Designing a minibinder for aminopeptidase N

The target is bacterial membrane alanine aminopeptidase N.

Target sequence: MENSKAYHTEEALNNFYDKYKENTLVMNKYLAIKASSQREGLLQRVIELQNNEVYDVKVPNLVRSLIGGFMGNYKYFHAKNGSGYKFMADKIIEIDKINAQMASRLAGSFKLYKKMNPINQELMKGELERIITTEEISKNSFEILDKIIHV

Starting binder sequence: SVAELERDLENRRLVKRLYERYGRSMMRYYADFLDDGDDPDLRADKREFIKEYRAVSRFLKSEVRRLERELRRARRRQ

Computed backbone of the complex, before any changes:
């Protein structure tokens, strides 16, 4: 059964976490593996993983693993309801206050904006405009997002 | 101990397969975003990704091989 296979996967990942949680090289990729899941509820699980003790938003490699892993998960990043774009925009705004350089790299996830299908383009546009009009948005993020919107 | 090593080995092999799936997903992402032209920042990010991917793959491979050796040793003592 598919549910049985999913249960074994999660058990193996939990066992892996328990054995290697002190190894930062390995734990960076535990987050990435979790973020790449194709199983329903992926976005909610990514949101919850931000509270996991392995994750630290101040550590660029961990942000890349969790949030970057989500960005590469096309099924959920490009979801038709726009929830992936909203989540990414929220992360850019939040991280911009912590590390503007890292936030501007995440903003790069929208670089294909003009090449997206009309539905996804419109959803992206709304989120791009929300980010760029955020008060106190960093110069780094503003410049990249302004280019994406007006090129 | 044999049973424990067998479970550990099965779990590590599964994690290695999941990591390889993640790697394929990211390579597809890089291919899609580099298809339309030069992006030096994205190319640098891809190079960094490949470096990290190789390092973790080597670690997972070595852990699987270590467990395989330990299992063979434990079975001989049984």
């Amino acid at each position: 059964m598919e549910n049985s296979k999913a249960y074994h996967t999660e058990e193996a990942l939990n066992n892996f976490y328990d054995k290697y949680k002190e190894n930062t090289l390995v734990m960076n990729k535990y987050l990435a593996i979790k973020a790449s899941s194709q199983r329903e509820g992926l976005l909610q699980r990514v949101i919850e993983l931000q509270n996991n003790e392995v994750y630290d938003v101040k550590v660029p490699n961990l942000v890349r693993s969790l949030i970057g892993g989500f960005m590469g998960n096309y099924k959920y990043f490009h979801a038709k309801n726009g929830s992936g774009y909203k989540f990414m925009a929220d992360k850019i705004i939040e991280i911009d206050k912590i590390n503007a350089q890292m936030a501007s790299r995440l903003a790069g996830s929208f670089k294909l904006y003009k090449k997206m299908n009309p539905i996804n383009q419109e959803l992206m546009k709304g989120e791009l405009e929300r980010i760029i009009t955020t008060e106190e948005i960093s110069k780094n993020s503003f410049e990249i997002l302004d280019k994406i919107i007006h090129v | 101990s044999v049973a424990e090593l067998e479970r550990d080995l099965e779990n590590r092999r599964l994690v290695k397969r999941l990591y390889e799936r993640y790697g394929r997903s990211m390579m597809r992402y890089y291919a899609d975003f580099l298809d339309d032209g030069d992006d030096p920042d994205l190319r640098a990010d891809k190079r960094e990704f490949i470096k990290e991917y190789r390092a973790v793959s080597r670690f997972l491979k070595s852990e699987v091989r270590r467990l395989e050796r330990e299992l063979r040793r434990a079975r001989r003592r049984q």

Every structure and outcome here comes from a computed prediction, and none from a laboratory measurement.

1. Q: Binder Tyr22 rests against target Ala32 and Ser36, while Asp39, in the binder's loop, forms a salt bridge with target Lys111. What does Y22L/D39Y do?

A: Computed binding goes down, so the starting sequence remains the working design. The mutant cannot be placed reliably on the target. Removing the loop's negative charge may contribute, but the two substitutions are not tested separately.

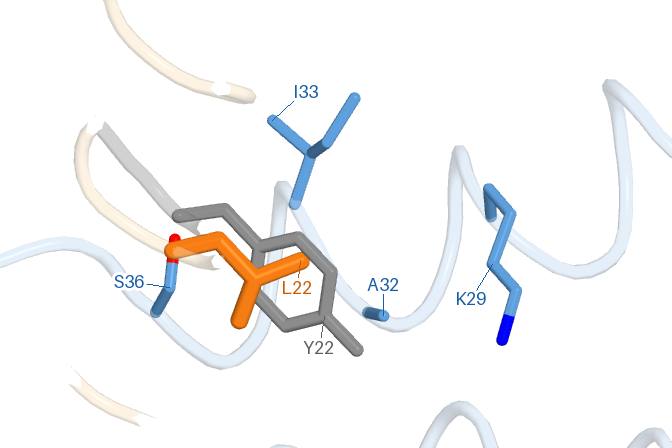
Y22L is shown near target Lys29, Ala32, Ile33 and Ser36, with the old side chain gray, the new one orange and target residues blue. In every panel, a dashed line is a polar contact in that particular model; some don't hold up in repeat predictions, and the text doesn't count them.

2. Q: Binder Leu14 touches target His8, Thr9 and Ala12, binder Tyr22 meets target Ala32 and Ser36, and binder Glu48 grazes target Arg64. How does L14F/Y22R/E48Q fare?

A: It is strongly disfavored by the calculation and is dropped. Its position on the target is uncertain. Extra bulk at 14 or a positive charge at 22 could disturb the first helix's packing, though no single substitution can be blamed.

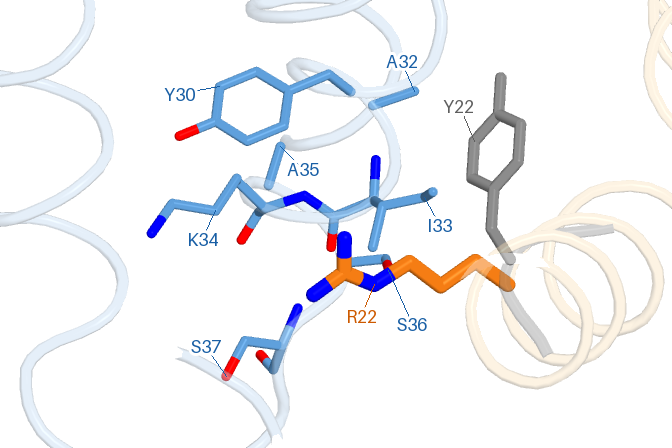
Y22R is overlaid on the earlier design's pose, near target Ala32, Ile33 and Ser36.

3. Q: Binder Asp32 hydrogen-bonds to target Tyr74. What follows from D32L?

A: Computed binding is essentially unchanged, and Asp32 stays. The leucine lies against target Leu112, so a hydrophobic contact may roughly compensate for the lost hydrogen bond.

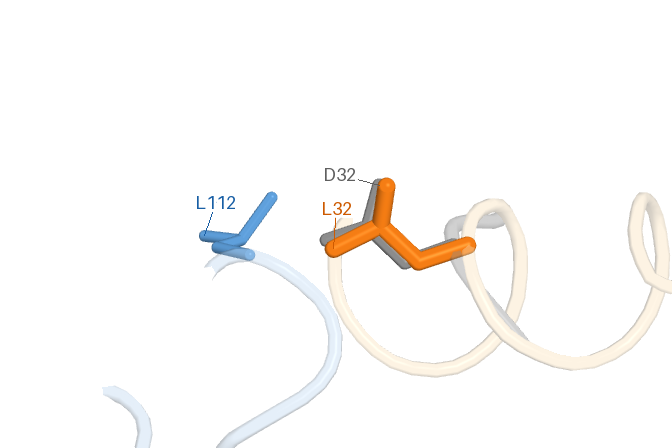
D32L appears beside target Leu112, with the old binder overlaid on the new pose.

4. Q: Glu52, on the binder's second helix, forms salt bridges with target Lys29 and Arg64. What is the effect of E52A?

A: It is predicted to diminish binding sharply, and Glu52 is retained. No dependable arrangement of the complex emerges. Alanine cannot pair with either basic side chain, which suggests that an acidic group matters here.

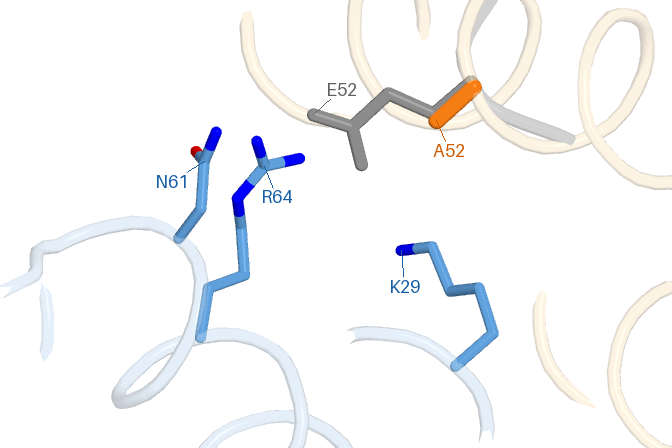
E52A is superimposed on the earlier design's pose, with target Lys29, Asn61 and Arg64.

5. Q: On the binder's second helix, Ala44 has no consistent target contact, and Leu60 leans on target Phe16. What happens with A44E/L60D?

A: The predicted effect is positive, and this mutant becomes the working design. Binder Asp60 forms a salt bridge with target Lys29, while binder Glu44 only brushes target Arg105. Binder Tyr22 and Met26 gain contact with target Gly69 and Gly68 respectively, and binder Arg12 loses its hydrogen bonds to target Asn15 and Tyr20. Added negative charge plausibly suits this basic surface, but the credit belongs to the pair.

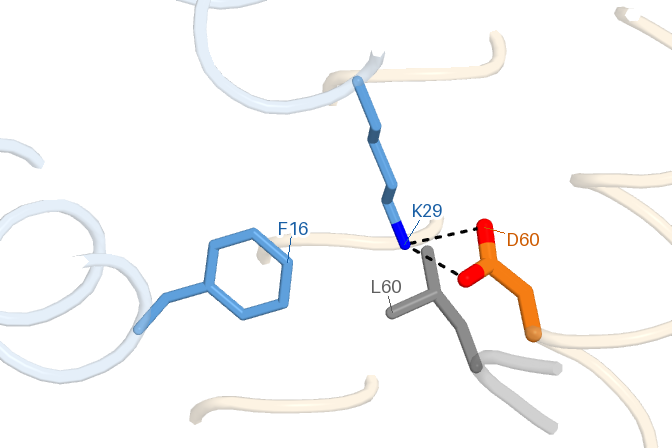
L60D is shown with target Phe16 and Lys29.

6. Q: Val15, on the binder's first helix, sits against target Phe16. How does V15A compare?

A: Computed binding goes down, so Val15 stays. Alanine makes only glancing contact with target Lys29 and Ile33, and binder Asn11 loses its packing against target Ala12. A lone methyl group is probably too small to fill the space beside the target's aromatic ring.

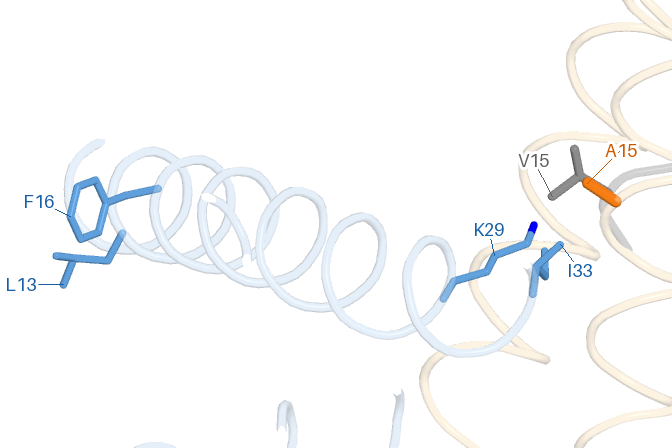
V15A is shown among target Leu13, Phe16, Lys29 and Ile33.

7. Q: Binder Tyr30 just reaches target Arg64. What comes of removing its hydroxyl with Y30F?

A: The predicted effect is negative, and the tyrosine is kept. Phenylalanine finds no lasting partner. Binder Tyr22 and Met26 leave target Gly69 and Gly68, and binder Asp41 loses a hydrogen bond to target Gln101, although packing on target Ala12 increases. The faint original contact does not explain the result; a shift in how the binder sits might.

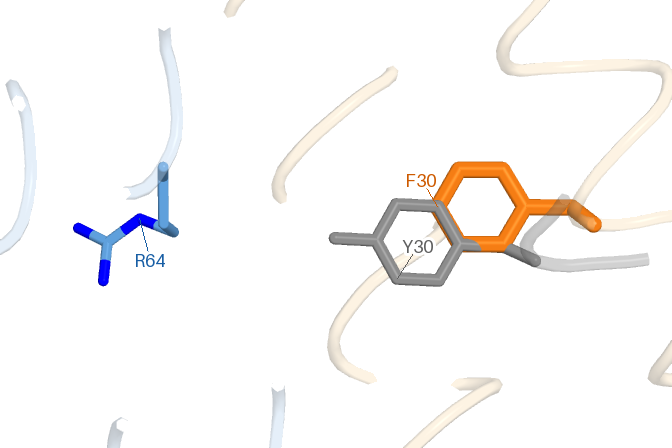
Y30F is shown with target Arg64.

8. Q: In the working design, binder Tyr22 contacts target Ala32 and Gly69. What does Y22V change?

A: The calculation shows no real preference, so Tyr22 remains. Valine lies against target Ala32 and Ile33, while other contacts along the binder's first helix are both gained and lost. An aromatic ring appears unnecessary here, at least in this background.

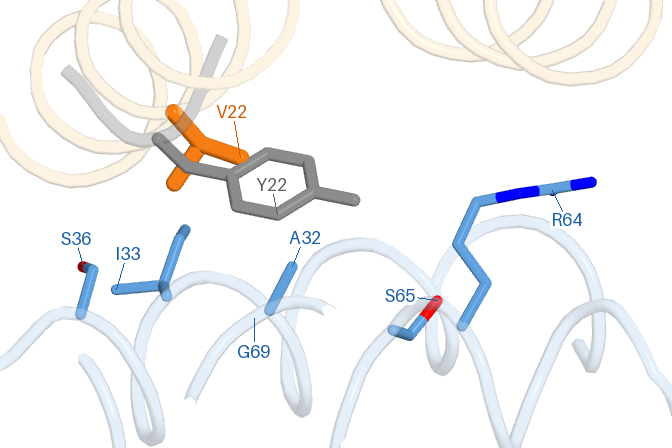
Y22V is shown near target Ala32, Ile33, Ser36 and Gly69.

9. Q: Binder Asp45 forms salt bridges with target Arg64 and Arg105, and binder Phe49 lies against that same Arg64. What is predicted for D45W/F49Q?

A: Computed binding goes down steeply, and the mutant is set aside. Binder Trp45 spreads over target Arg64, Met71, Arg105 and Leu106, and binder Gln49 still meets target Arg64. The broader packing probably fails to replace the charge pairing, although losing the ring at 49 may also count.

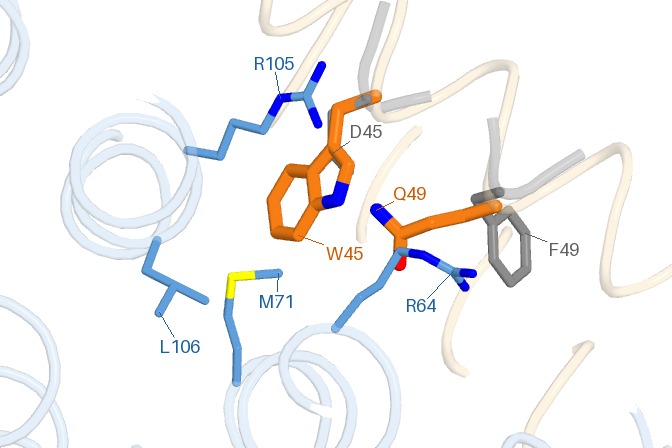
D45W/F49Q is shown with target Arg64, Met71, Arg105 and Leu106.

10. Q: Leu42, early in the binder's second helix, touches target Arg105. How does L42Y fare?

A: The predicted effect is neutral, and the working design keeps Leu42. Tyrosine hydrogen-bonds to the backbone of target Ser104 and contacts target Arg105, Lys111 and Ile144. The contacts do not reveal why this longer reach brings no gain.

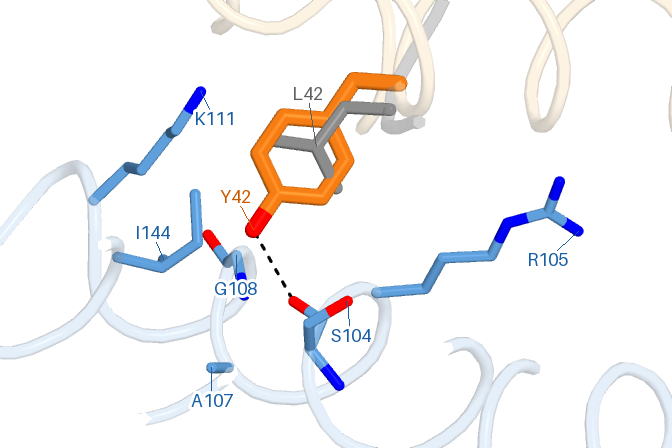
L42Y is shown near target Ser104, Arg105, Lys111 and Ile144.

11. Q: Binder Met26 covers target Gly68, binder Phe33 rests on target Lys111 and Leu112, and binder Asp38 skims that lysine. What does M26P/F33Q/D38E do?

A: It is predicted to diminish binding greatly and is not carried forward. The mutant's placement is too uncertain to assign contacts. Proline lacks the backbone hydrogen that a helix needs for bonding and may distort the first helix, while glutamine may suit the target's Leu112 poorly. Neither effect is isolated.

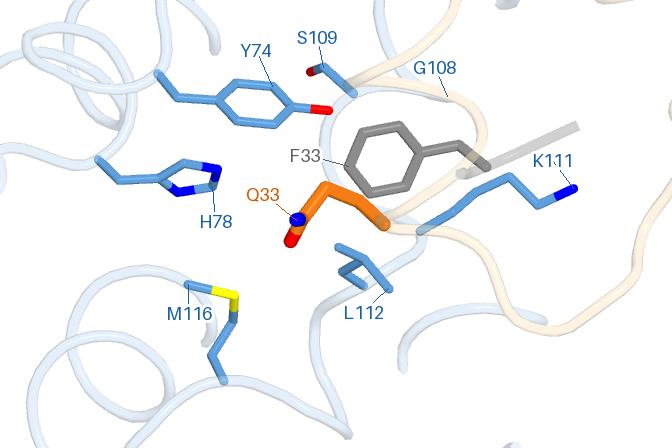
F33Q is overlaid on the earlier design's pose, near target Tyr74, Lys111 and Leu112.

12. Q: Binder Tyr22 meets target Ala32 and Gly69, and binder Met26, one turn along, meets target Gly68. What happens with Y22P/M26W?

A: This pair is heavily disfavored by the calculation and is discarded. Binder Pro22 touches target Ala32 and Ser36. Binder Trp26 contacts target Arg64, Gly68 and Met71 and hydrogen-bonds to the arginine's backbone, but binder Glu48 loses salt bridges to target Arg64 and Arg105. Since valine is tolerated at 22, helix strain from proline or displacement by tryptophan seems a likelier cause than the missing tyrosine.

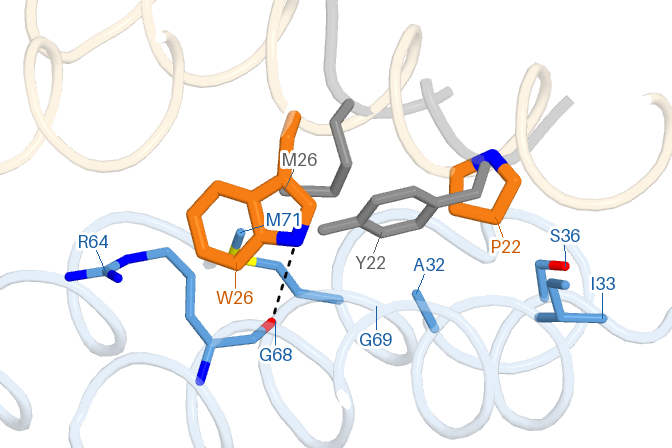
Y22P/M26W is shown near target Ala32, Ser36, Arg64, Gly68 and Met71.

13. Q: Phe33, late in the binder's first helix, contacts target Lys111 and Leu112. What is the effect of F33L?

A: Computed binding goes up, and Leu33 enters the working design. It keeps the contact with target Leu112. Nearby, binder Arg28 gains a hydrogen bond to the backbone of target Gly72, and binder Asp35 a salt bridge with target Lys115. A smaller side chain that is still hydrophobic may let this end of the helix settle more favorably.

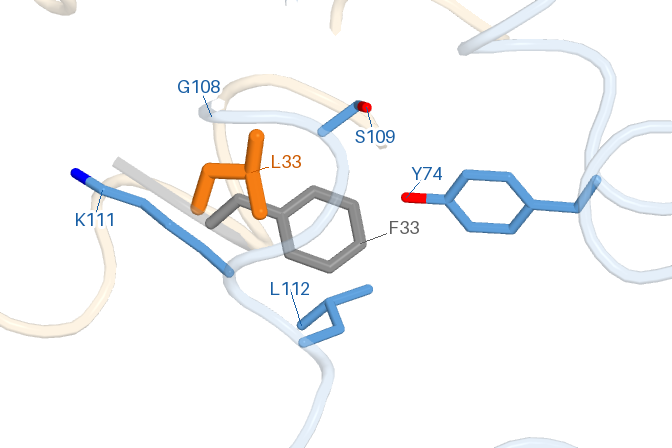
F33L is shown near target Tyr74, Lys111 and Leu112.

14. Q: Binder Asp41 hydrogen-bonds to target Gln101 and forms a salt bridge with target Arg105. How does D41V compare?

A: Predicted binding holds about level, and Asp41 stays. Valine only grazes target Arg105. The lost interactions apparently add little overall, perhaps because other acidic binder residues lie near that arginine.

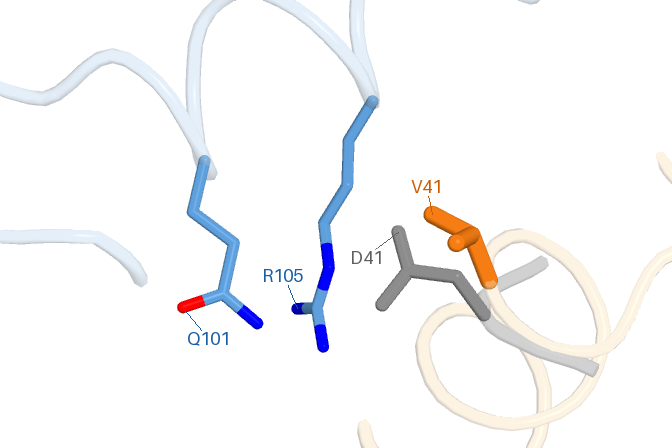
D41V is shown with target Gln101 and Arg105.

15. Q: Val56, on the binder's second helix, lies against target Leu25 and Lys29. What follows from V56F?

A: The substitution is predicted to boost binding and joins the working design. Phenylalanine keeps both partners and also reaches target Val26 and Asn28. The ring probably covers this stretch of the target more fully, outweighing losses elsewhere that include the salt bridge from binder Asp8 to target Lys19.

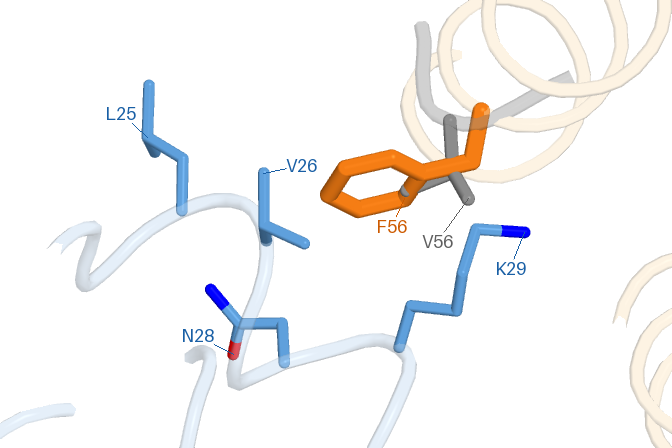
V56F is shown with target Leu25, Val26, Asn28 and Lys29.

16. Q: Binder Ser25 brushes target Gly72, binder Leu42 now has no steady partner, and binder Glu52 only skims target Asn28, Asn61, Arg64 and Ser65. What does S25Q/L42D/E52D do?

A: The mutant is favored by the calculation and becomes the working design. Binder Gln25 hydrogen-bonds to the backbone of target Ser36, while binder Asp42 and Asp52 form salt bridges with target Lys111 and Lys29 respectively. Binder Arg21 gains hydrogen bonds to target Ser36 and the backbone of target Ile33. Binder Met26 and Leu33 lose their packing on target Gly68 and Leu112, and binder Asp41 loses its salt bridge. Giving loosely engaged positions definite polar partners is the likely benefit, though each substitution's share is unknown.

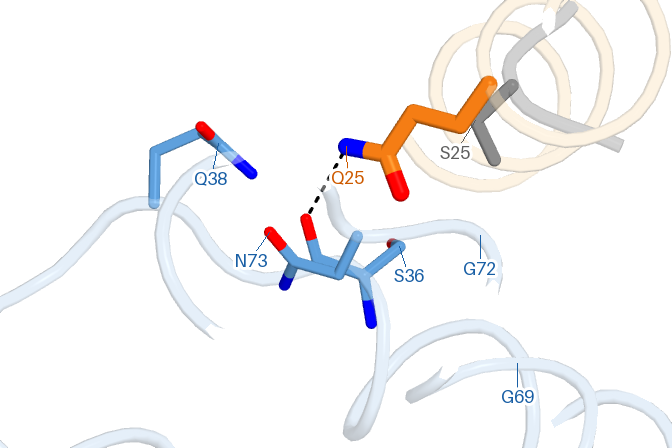
S25Q is shown near target Ser36, Gln38, Gly72 and Asn73.

The best design overall is mutant 16, which carries S25Q/F33L/L42D/A44E/E52D/V56F/L60D and is predicted to bind far better than the starting binder.

Final sequence: SVAELERDLENRRLVKRLYERYGRQMMRYYADLLDDGDDPDDREDKREFIKDYRAFSRFDKSEVRRLERELRRARRRQ

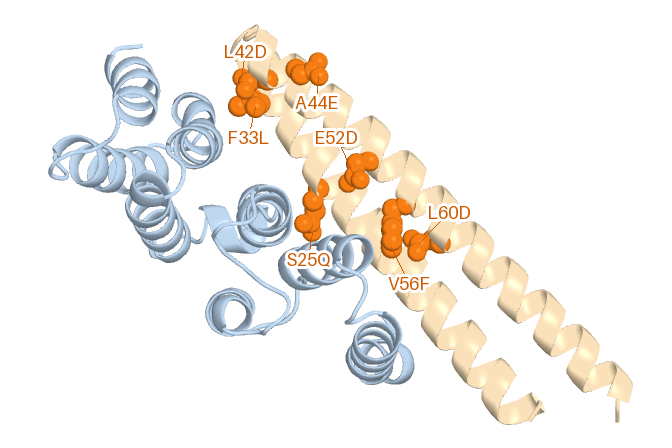
The whole final complex is shown with the target pale blue, the binder pale orange and the side chains that differ from the start as orange spheres.

The predictions favor a binder that covers the target's nonpolar patches with both helices. Binder Leu14, Val15, Leu18 and Tyr19 lie across a surface that includes target Ala12, Leu13, Phe16 and Ile33, and binder Phe56 and Phe59 flank target Val26. The preferred size depends on the site: single substitutions favor valine over alanine at 15, leucine over phenylalanine at 33, and phenylalanine over valine at 56. Position 22 accepts tyrosine or valine, whereas 30 does better with tyrosine than phenylalanine.

They also favor acidic side chains facing the target's basic ones. In the final model, binder Asp35 pairs with target Lys115, binder Asp39 and Asp42 with target Lys111, binder Asp45 with target Arg105, and binder Asp52 with target Lys29. Binder Arg21 and Gln25 add hydrogen bonds around target Ser36. The case for an acid is most direct at 52; those at 39, 42, 44, 45 and 60 are tested only in combinations, and those at 32 and 41 can be replaced with little predicted change.

The calculations argue against removing the acid at 52 and, less directly, against removing those at 39 and 45 or placing proline within the first helix. Bulk that merely adds contacts, such as tyrosine at 42, is not enough to raise predicted binding.